The target is a putative U5 small nuclear ribonucleoprotein helicase from Spirurina.

Target sequence (residues cited without a prefix): MAHVCLEKVLWCLQATELGRIASHFYCTYETMQTYNQLLKATATEIDLFRIFSMSAEFKHIMVREEEKLELQKLAEHVPVPIKESLEESSAKVNVLLQAYISQLKLEGFALQSDMVFISQSAGRLFRALFEIVLWRGWAHLAQVCDFL

Starting antibody Fv (heavy chain H: and light chain L:, each numbered sequentially): VH: DVQLQESGPSLVKPSQTLSLTCSVTGDSVSSSKWSWIRKFPGNRLEYMGFVNYRGRALYNPSLKSRISITRDTSKNQYYLDLNSVTTEDTATYYCANTNKDYWGQGTLVTVSA VL: DIVLTQSPATLSVTPGNSVSLSCRASQSIDDNLHWYQQKSHESPRLLIKYATTLQSGIPSRFSGSGSGTDFTLSINSVETEDFGMYFCQQNQGLIYTFGGGTKLEIK

Modelled complex:
Amino acid sequence: MAHVCLEKVLWCLQATELGRIASHFYCTYETMQTYNQLLKATATEIDLFRIFSMSAEFKHIMVREEEKLELQKLAEHVPVPIKESLEESSAKVNVLLQAYISQLKLEGFALQSDMVFISQSAGRLFRALFEIVLWRGWAHLAQVCDFL
Amino acid sequence: DVQLQESGPSLVKPSQTLSLTCSVTGDSVSSSKWSWIRKFPGNRLEYMGFVNYRGRALYNPSLKSRISITRDTSKNQYYLDLNSVTTEDTATYYCANTNKDYWGQGTLVTVSA
Amino acid sequence: DIVLTQSPATLSVTPGNSVSLSCRASQSIDDNLHWYQQKSHESPRLLIKYATTLQSGIPSRFSGSGSGTDFTLSINSVETEDFGMYFCQQNQGLIYTFGGGTKLEIK
């Protein structure tokens, strides 16, 4: 019997399935690779928000100097803790997503504009993230995602 | 700045429902994950459950559907109802938000005939 | 359910000496382990979050280490104010759990 390299076959199947999910939810392949690399069966809701905030669709969103104090104040009131430094762009995305879902009021107009942009993508990106969890067969993490 | 204050009876008879209120000031009950935790006389802590920012609640399985945690966002309060109590439910009850390290002062509830 | 097992149950120490408290999880929880102190008639106080991060306002004699299933809280040069109960707590699951606690008492 010819030996089939199971790892190479599984890697190719993973790339095809990630491509299918990306196409279905209109997500960049870069985002899907980020999710696939960072998701673990032991991920918590904190990890899910952090990983979502690293989506390639949000790479253009940067922390403005005048926003730092407002972001710090918002971070104190969001539902789920921010583990990353608030100097990081992904921390800003995380804070703004959470401000959106908990209806916190923003003062800065540019922050509001960034939050609106994030909110327009949030549903489909989270669904793509959820599909990866289902594809990987992580029953406990799937329950966490569904509860959120 | 943020304060959590438990209120409710200090004595409850067996088989009755224990009802507690947590009043929150300085933060919004609607924007976070708000919990009830109790400490038994032997210094064991038990996480009872929470209500989250969407108003969804999840409970410790050990409480076997005896527990209900709800909230009233207009009063900025959340509540614990524990049905069919026994003397085993005698404990100090805390409202808490462990993600932000907010704790009430605790209220001792004694279940006694 | 994720069970946290703390040892020892009681630890007697002379002030000035250093101690280590153990917490073991029944499954991997990565760094999702937190340490609390509770003195008599007080609410719990967070000491260490995410296994190793010292909470603001906590003295630097406290430190945490470990990941996965084995975690340690260390107290260098124990002071009289440090006596009391110590609990570990996990937030890996949706429902958090606490360890059984370690009582730190004067020798």
């Amino acid at each position: 019997m010819a030996h089939v390299c199971l790892e190479k076959v599984l890697w190719c199947l993973q790339a095809t399935e990630l491509g299918r999910i990306a196409s279905h939810f209109y997500c960049t392949y870069e985002t899907m690779q980020t999710y696939n690399q960072l998701l673990k069966a032991t991920a918590t809701e904190i990890d899910l928000f952090r990983i979502f905030s690293m989506s390639a669709e949000f790479k253009h969103i940067m922390v403005r100097e005048e926003e730092k104090l407002e972001l710090q104040k918002l971070a104190e009131h969001v539902p789920v803790p921010i583990k990353e430094s608030l100097e990081e762009s992904s921390a800003k995305v995380n804070v703004l997503l959470q401000a959106y879902i908990s209806q916190l009021k923003l003062e800065g107009f540019a922050l509001q504009s960034d939050m609106v942009f994030i909110s327009q993508s949030a549903g489909r990106l989270f669904r793509a993230l959820f599909e990866i969890v289902l594809w990987r067969g992580w029953a406990h993490l799937a329950q966490v995602c569904d509860f959120l | 700045d943020v304060q959590l204050q438990e209120s409710g009876p200090s004595l409850v008879k067996p088989s009755q429902t224990l009802s507690l209120t947590c009043s929150v000031t300085g933060d919004s009950v609607s924007s976070s994950k708000w919990s009830w935790i109790r400490k038994f006389p032997g210094n064991r802590l038990e996480y009872m459950g929470f209500v989250n920012y969407r108003g969804r609640a999840l409970y410790n399985p050990s409480l076997k559907s005896r527990i209900s945690i709800t909230r009233d966002t207009s009063k900025n309060q959340y509540y614990l109802d524990l049905n069919s109590v026994t003397t085993e439910d005698t404990a100090t009850y805390y409202c808490a938000n462990t993600n932000k390290d907010y704790w009430g002062q605790g209220t001792l509830v004694t279940v006694s005939a | 359910d994720i069970v946290l097992t703390q040892s020892p149950a009681t630890l007697s120490v002379t002030p000035g000496n250093s101690v280590s408290l153990s917490c073991r999880a029944s499954q991997s929880i990565d760094d999702n382990l937190h340490w609390y102190q509770q003195k008599s008639h007080e609410s719990p106080r967070l000491l260490i979050k995410y296994a190793t991060t010292l909470q603001s306002g906590i003295p630097s004699r406290f430190s945490g280490s470990g990941s996965g299933t084995d975690f340690t809280l260390s107290i260098n040069s124990v002071e009289t104010e440090d006596f009391g109960m110590y609990f570990c707590q996990q937030n890996q699951g949706l429902i958090y759990t606490f360890g059984g606690g370690t009582k730190l008492e004067i020798k």

All structures and mutation effects here are computed predictions rather than measurements.

## Mutant 1

Consider H:S31Y + H:F50W + H:L58H + H:K100I. Originally, H:S31 hydrogen-bonds to the H77 backbone, H:K100 to the E76 and H77 backbones, and H:F50 and H:L58 rest against F147. The predicted interaction with the target suffers greatly. No reliable binding geometry emerges, so the responsible mutation is unknown. The starting design remains the current lead.

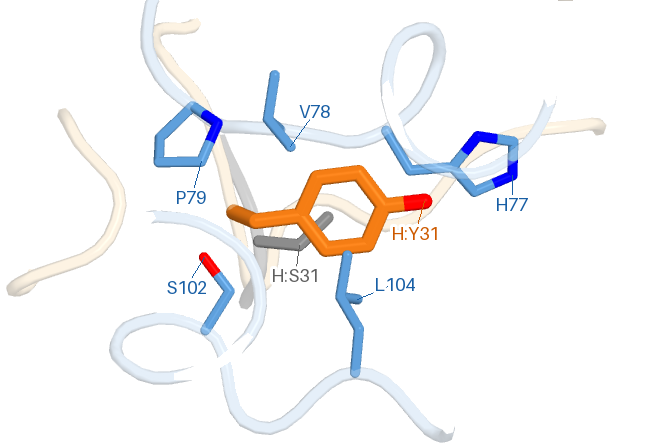
H:S31Y near H77, P79 and S102, with the old side chain gray, the new one orange and target residues blue. Dashes in these pictures mark polar contacts in a single prediction; the text counts only contacts that most of the models share.

## Mutant 2

In H:D27E + H:N52V + L:Y50K + L:L94F, the outgoing H:D27 hydrogen-bonds to H77, H:N52 touches F147, L:Y50 meets I46 and K83, and L:L94 meets V144 and F147. Set against the current lead, this mutant has far inferior predicted binding. Its placement is too uncertain to reveal why.

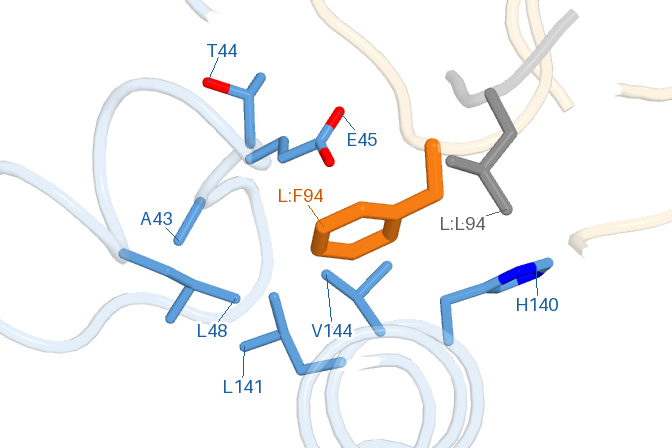
L:L94F near H140, L141 and V144.

## Mutant 3

H:Y53F + H:R56Y replaces a tyrosine lying against P79 and I101, and an arginine that touches F147 and hydrogen-bonds to the D146 and F147 backbones. The binder's modelled hold is much weaker, with no dependable complex. Tyrosine may be unable to reproduce arginine's hydrogen bonds, although either mutation could be responsible.

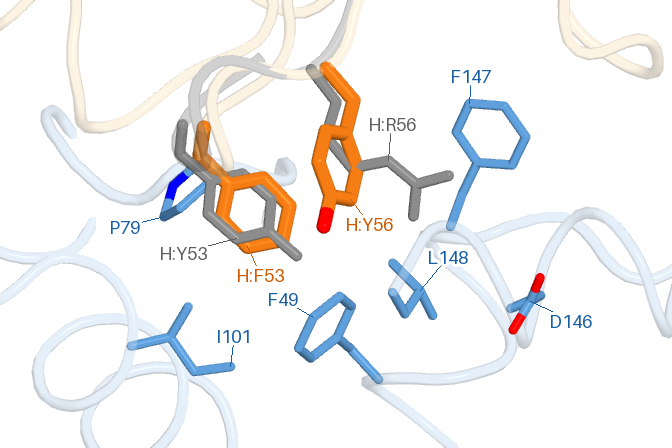
H:Y53F + H:R56Y with P79, I101, D146 and F147.

## Mutant 4

H:Y53F + H:K100Y repeats the change beside P79 and I101 and replaces the lysine bonded to the E76 and H77 backbones. The predicted binding outcome is a gain, and this becomes the current lead.

H:F53 keeps both contacts, so they need no hydroxyl. H:Y100 lies against E76 and P81 and hydrogen-bonds to the V78 backbone, while L:Y50 loses I46. Aromatic rings fit well against proline, which may explain the gain, though neither mutation is tested alone. Suspicion for mutant 3 now falls on H:R56Y.

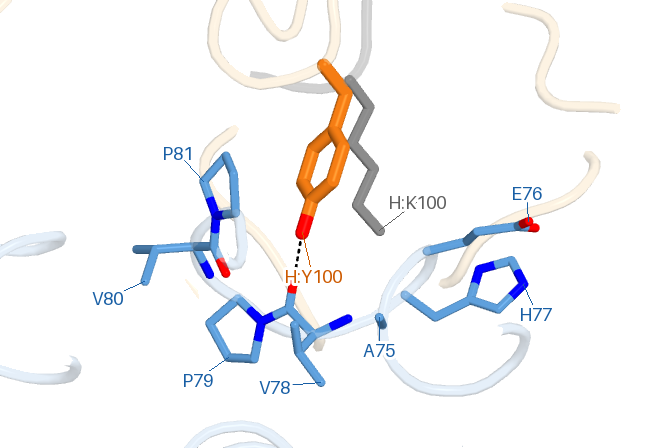
H:K100Y beside E76, V78 and P81.

## Mutant 5

H:R56V + H:L58W alters two neighbours of F147, including the arginine bonded to the D146 and F147 backbones. The computed interaction suffers severely, and the binder cannot be placed reliably. Valine's side chain cannot donate hydrogen bonds and tryptophan may crowd F147; either could matter.

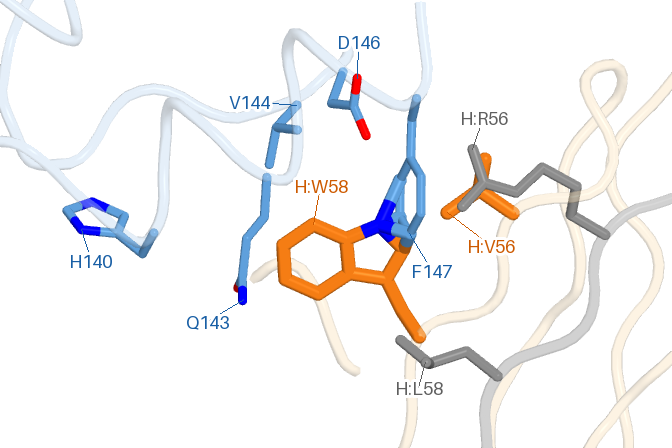
H:R56V + H:L58W near V144, D146 and F147.

## Mutant 6

H:S32I + L:N91S changes two marginal residues: H:S32 grazes V78 and P79, and L:N91 grazes T44 and I46. Compared with the current lead, predicted binding is superior, and both mutations are carried forward.

The new side chains still make only glancing contacts. Elsewhere, H:F53 gains S102 and L:Y50 regains I46, while H:R54 stops packing against L148. The benefit may therefore be indirect, through a small shift in fit.

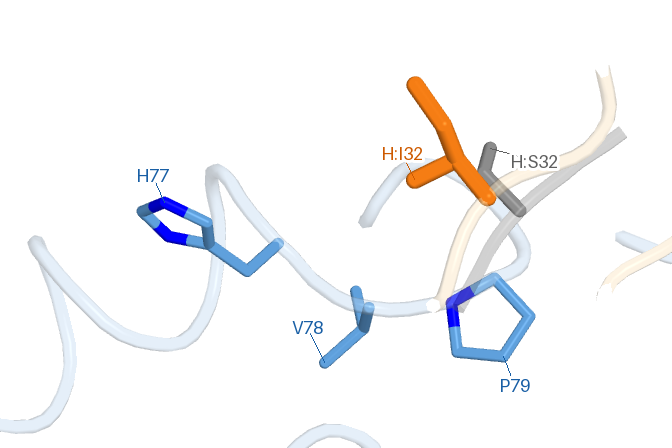
H:S32I beside H77, V78 and P79.

## Mutant 7

H:R56Y + L:S28A exchanges the arginine bonded to D146 and F147, along with a serine that skims T42. The predicted hold on the target is much weaker, and no trustworthy arrangement results. Three mutants lacking a positive charge at H:56 have now fared badly, which implicates this position, though each carries a second mutation.

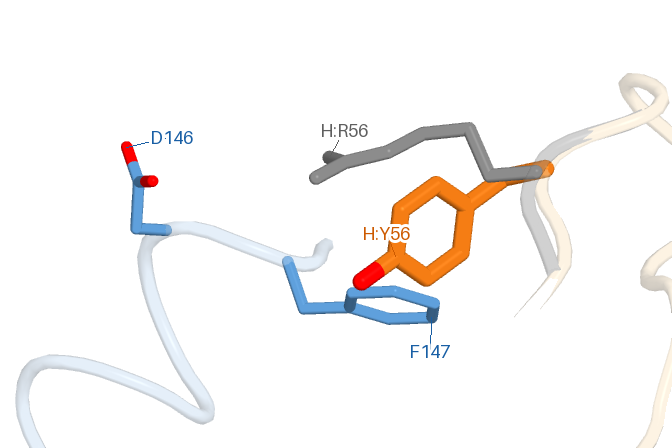
H:R56Y near D146 and F147, with the mutant overlaid on the earlier design's pose.

## Mutant 8

Next comes H:R56K + H:A57I + H:N99D + H:D101N. H:R56 bonds to D146 and F147, H:A57 brushes F147, H:N99 rests on P81, and H:D101 has no lasting target contact. Relative to the current lead, the computed binding outcome is a gain, and all four mutations are kept.

H:K56 retains the D146 backbone bond and F147 packing, suggesting that a long, positive donor suffices. H:I57, H:D99 and H:N101 contact the target much as their predecessors do. H:Y100 adds packing and a backbone hydrogen bond at V80, while L:Y50 again loses I46. Closer seating of H:Y100 may explain the gain, but no single mutation can claim it.

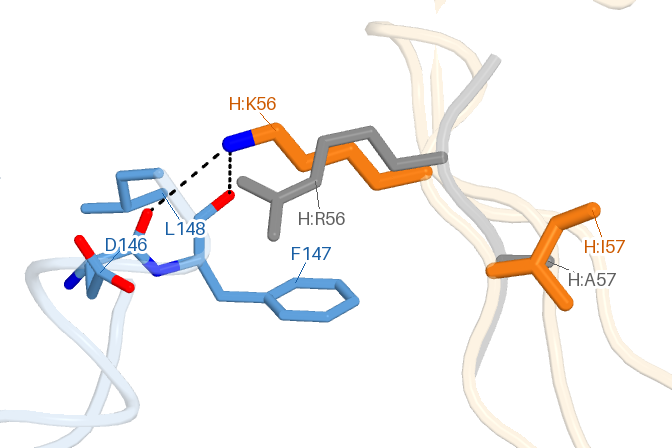
H:R56K + H:A57I beside D146, F147 and L148.

## Mutant 9

H:K56R + H:D99I + L:D30S + L:Q92H spans both chains. Beforehand, H:K56 engages D146 and F147, H:D99 touches P81, L:D30 forms a salt bridge with K40, and L:Q92 hydrogen-bonds to T42 and H140. The predicted interaction suffers heavily.

H:R56 recovers the F147 backbone bond, H:I99 still touches P81, and L:Y50 regains I46. However, L:S30 abandons K40, L:H92 sits against T42 and T44 without either hydrogen bond, and H:Y100 releases V80. Together, these losses probably outweigh the recovered contacts.

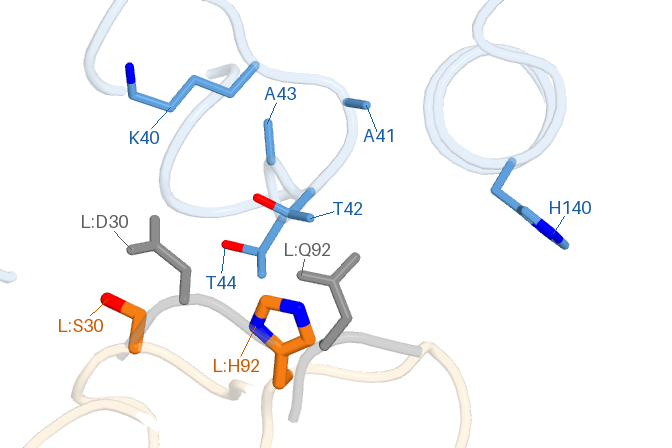
L:Q92H + L:D30S with K40, T42, T44 and H140.

## Mutant 10

L:Q92V + L:G93D replaces the glutamine bonded to T42 and H140, and a glycine that grazes H140. Set beside the current lead, its modelled binding is about the same, so the mutations are not kept.

L:V92 loses the T42 hydrogen bond but preserves T42 packing and its own backbone's bond to H140. L:D93 rests against H140, while H:D99 comes close to the like-charged E45. These changes may be minor or may cancel.

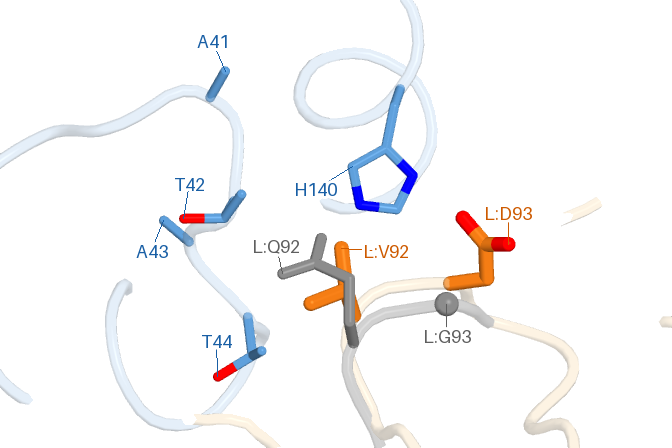
L:Q92V + L:G93D near T42 and H140.

## Mutant 11

H:T98L + L:G93D combines the same change beside H140 with replacement of a threonine that has no persistent target contact. The binder's expected hold is essentially unchanged, and the current lead stands. H:L98 finds no steady partner, while L:D93 hydrogen-bonds to H140. That bond may only repay the cost of stripping water from aspartate.

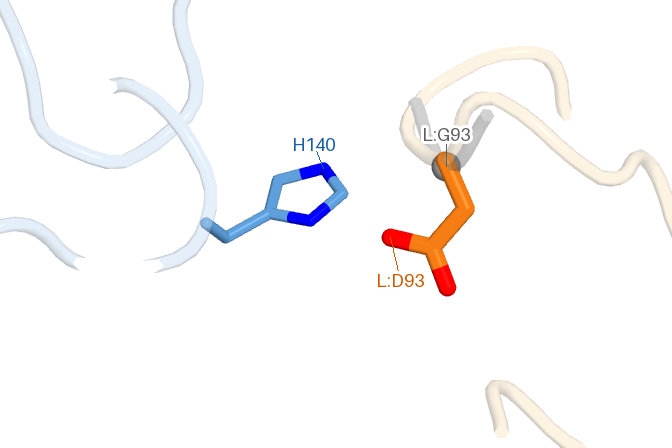
L:G93D beside H140.

## Mutant 12

In H:N52G + H:F53W, the original asparagine skims F147 and the phenylalanine covers P79, I101 and S102. Against the current lead, the predicted binding outcome is a loss. H:G52 makes no stable contact, and H:W53 gives up S102. The larger ring may fit less well, or glycine may loosen the loop.

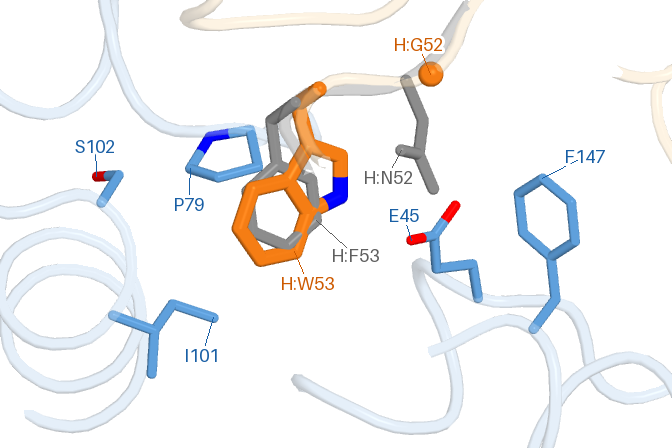
H:F53W + H:N52G with P79, I101, S102 and F147.

## Mutant 13

H:N52S + H:F53L revisits the asparagine near F147 and the ring on P79, I101 and S102. The computed hold is much weaker. H:S52 lacks a consistent partner, and H:L53 reaches only P79. Leucine is hydrophobic but probably lacks the flat breadth this patch needs, although the serine may also contribute.

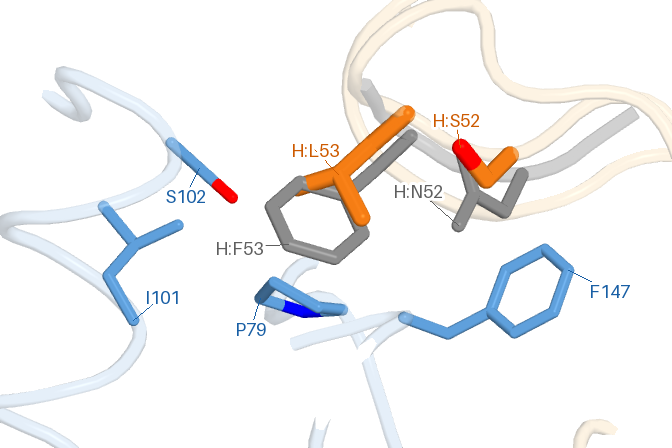
H:F53L + H:N52S with P79, I101, S102 and F147.

## Mutant 14

H:F50E + L:L94T replaces side chains resting on F147 and V144, respectively. The predicted interaction suffers. H:E50 disengages, and L:T94 only brushes H140. The H:K33 salt bridge to E45, the H:K56 bond to D146 and the H:L58 contact with F147 also disappear. Polar groups probably suit this hydrophobic patch poorly and unsettle their neighbours.

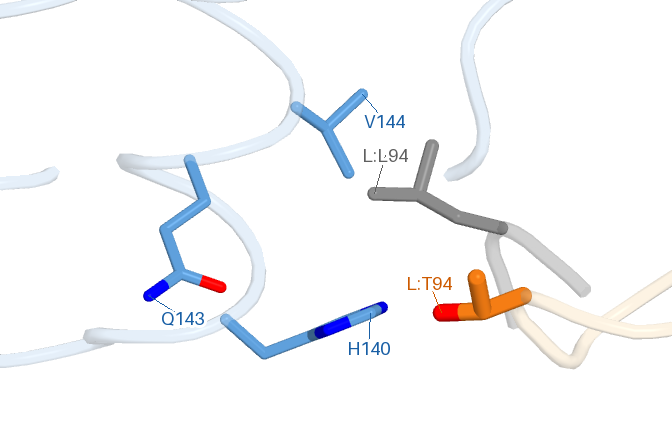
L:L94T near H140, Q143 and V144.

## The resulting design

Mutant 8 is the best overall, with predicted binding far better than the start and a confidently modelled interface. It carries H:S32I + H:Y53F + H:R56K + H:A57I + H:N99D + H:K100Y + H:D101N + L:N91S.

Final sequence: VH: DVQLQESGPSLVKPSQTLSLTCSVTGDSVSSIKWSWIRKFPGNRLEYMGFVNFRGKILYNPSLKSRISITRDTSKNQYYLDLNSVTTEDTATYYCANTDYNYWGQGTLVTVSA VL: DIVLTQSPATLSVTPGNSVSLSCRASQSIDDNLHWYQQKSHESPRLLIKYATTLQSGIPSRFSGSGSGTDFTLSINSVETEDFGMYFCQQSQGLIYTFGGGTKLEIK

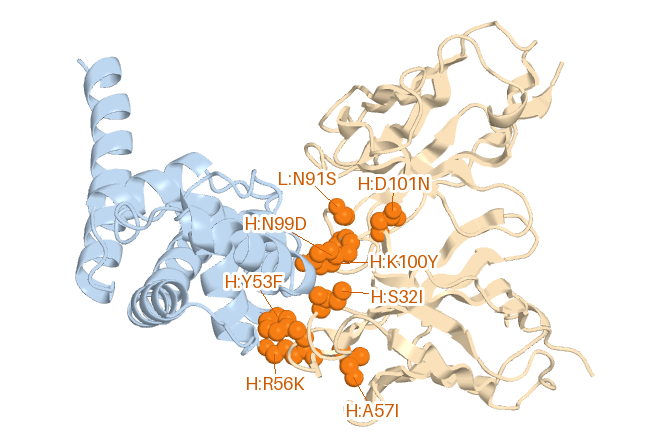
The final complex, with the target pale blue, the binder pale orange and side chains that differ from the start as orange spheres.

Because the mutations come in groups, preferences at single positions remain inferences. Around the target's two interface prolines, the predictions favor aromatic rings: tyrosine at H:100, packing against E76, V80 and P81 while bonding to the nearby backbone, and phenylalanine at H:53, covering P79, I101 and S102. Around V144 and F147, they favor hydrophobic H:F50, H:L58 and L:L94, with lysine or arginine at H:56 reaching the D146 backbone. The favored design also keeps three salt bridges: H:K33 with E45, L:D30 with K40 and L:D31 with K83.

The predictions tolerate valine at L:92, aspartate at L:93 and leucine at H:98 in the combinations tried. They favor avoiding tyrosine or valine at H:56, leucine or tryptophan at H:53 alongside a smaller H:52, and polar replacements for the side chains covering V144 and F147.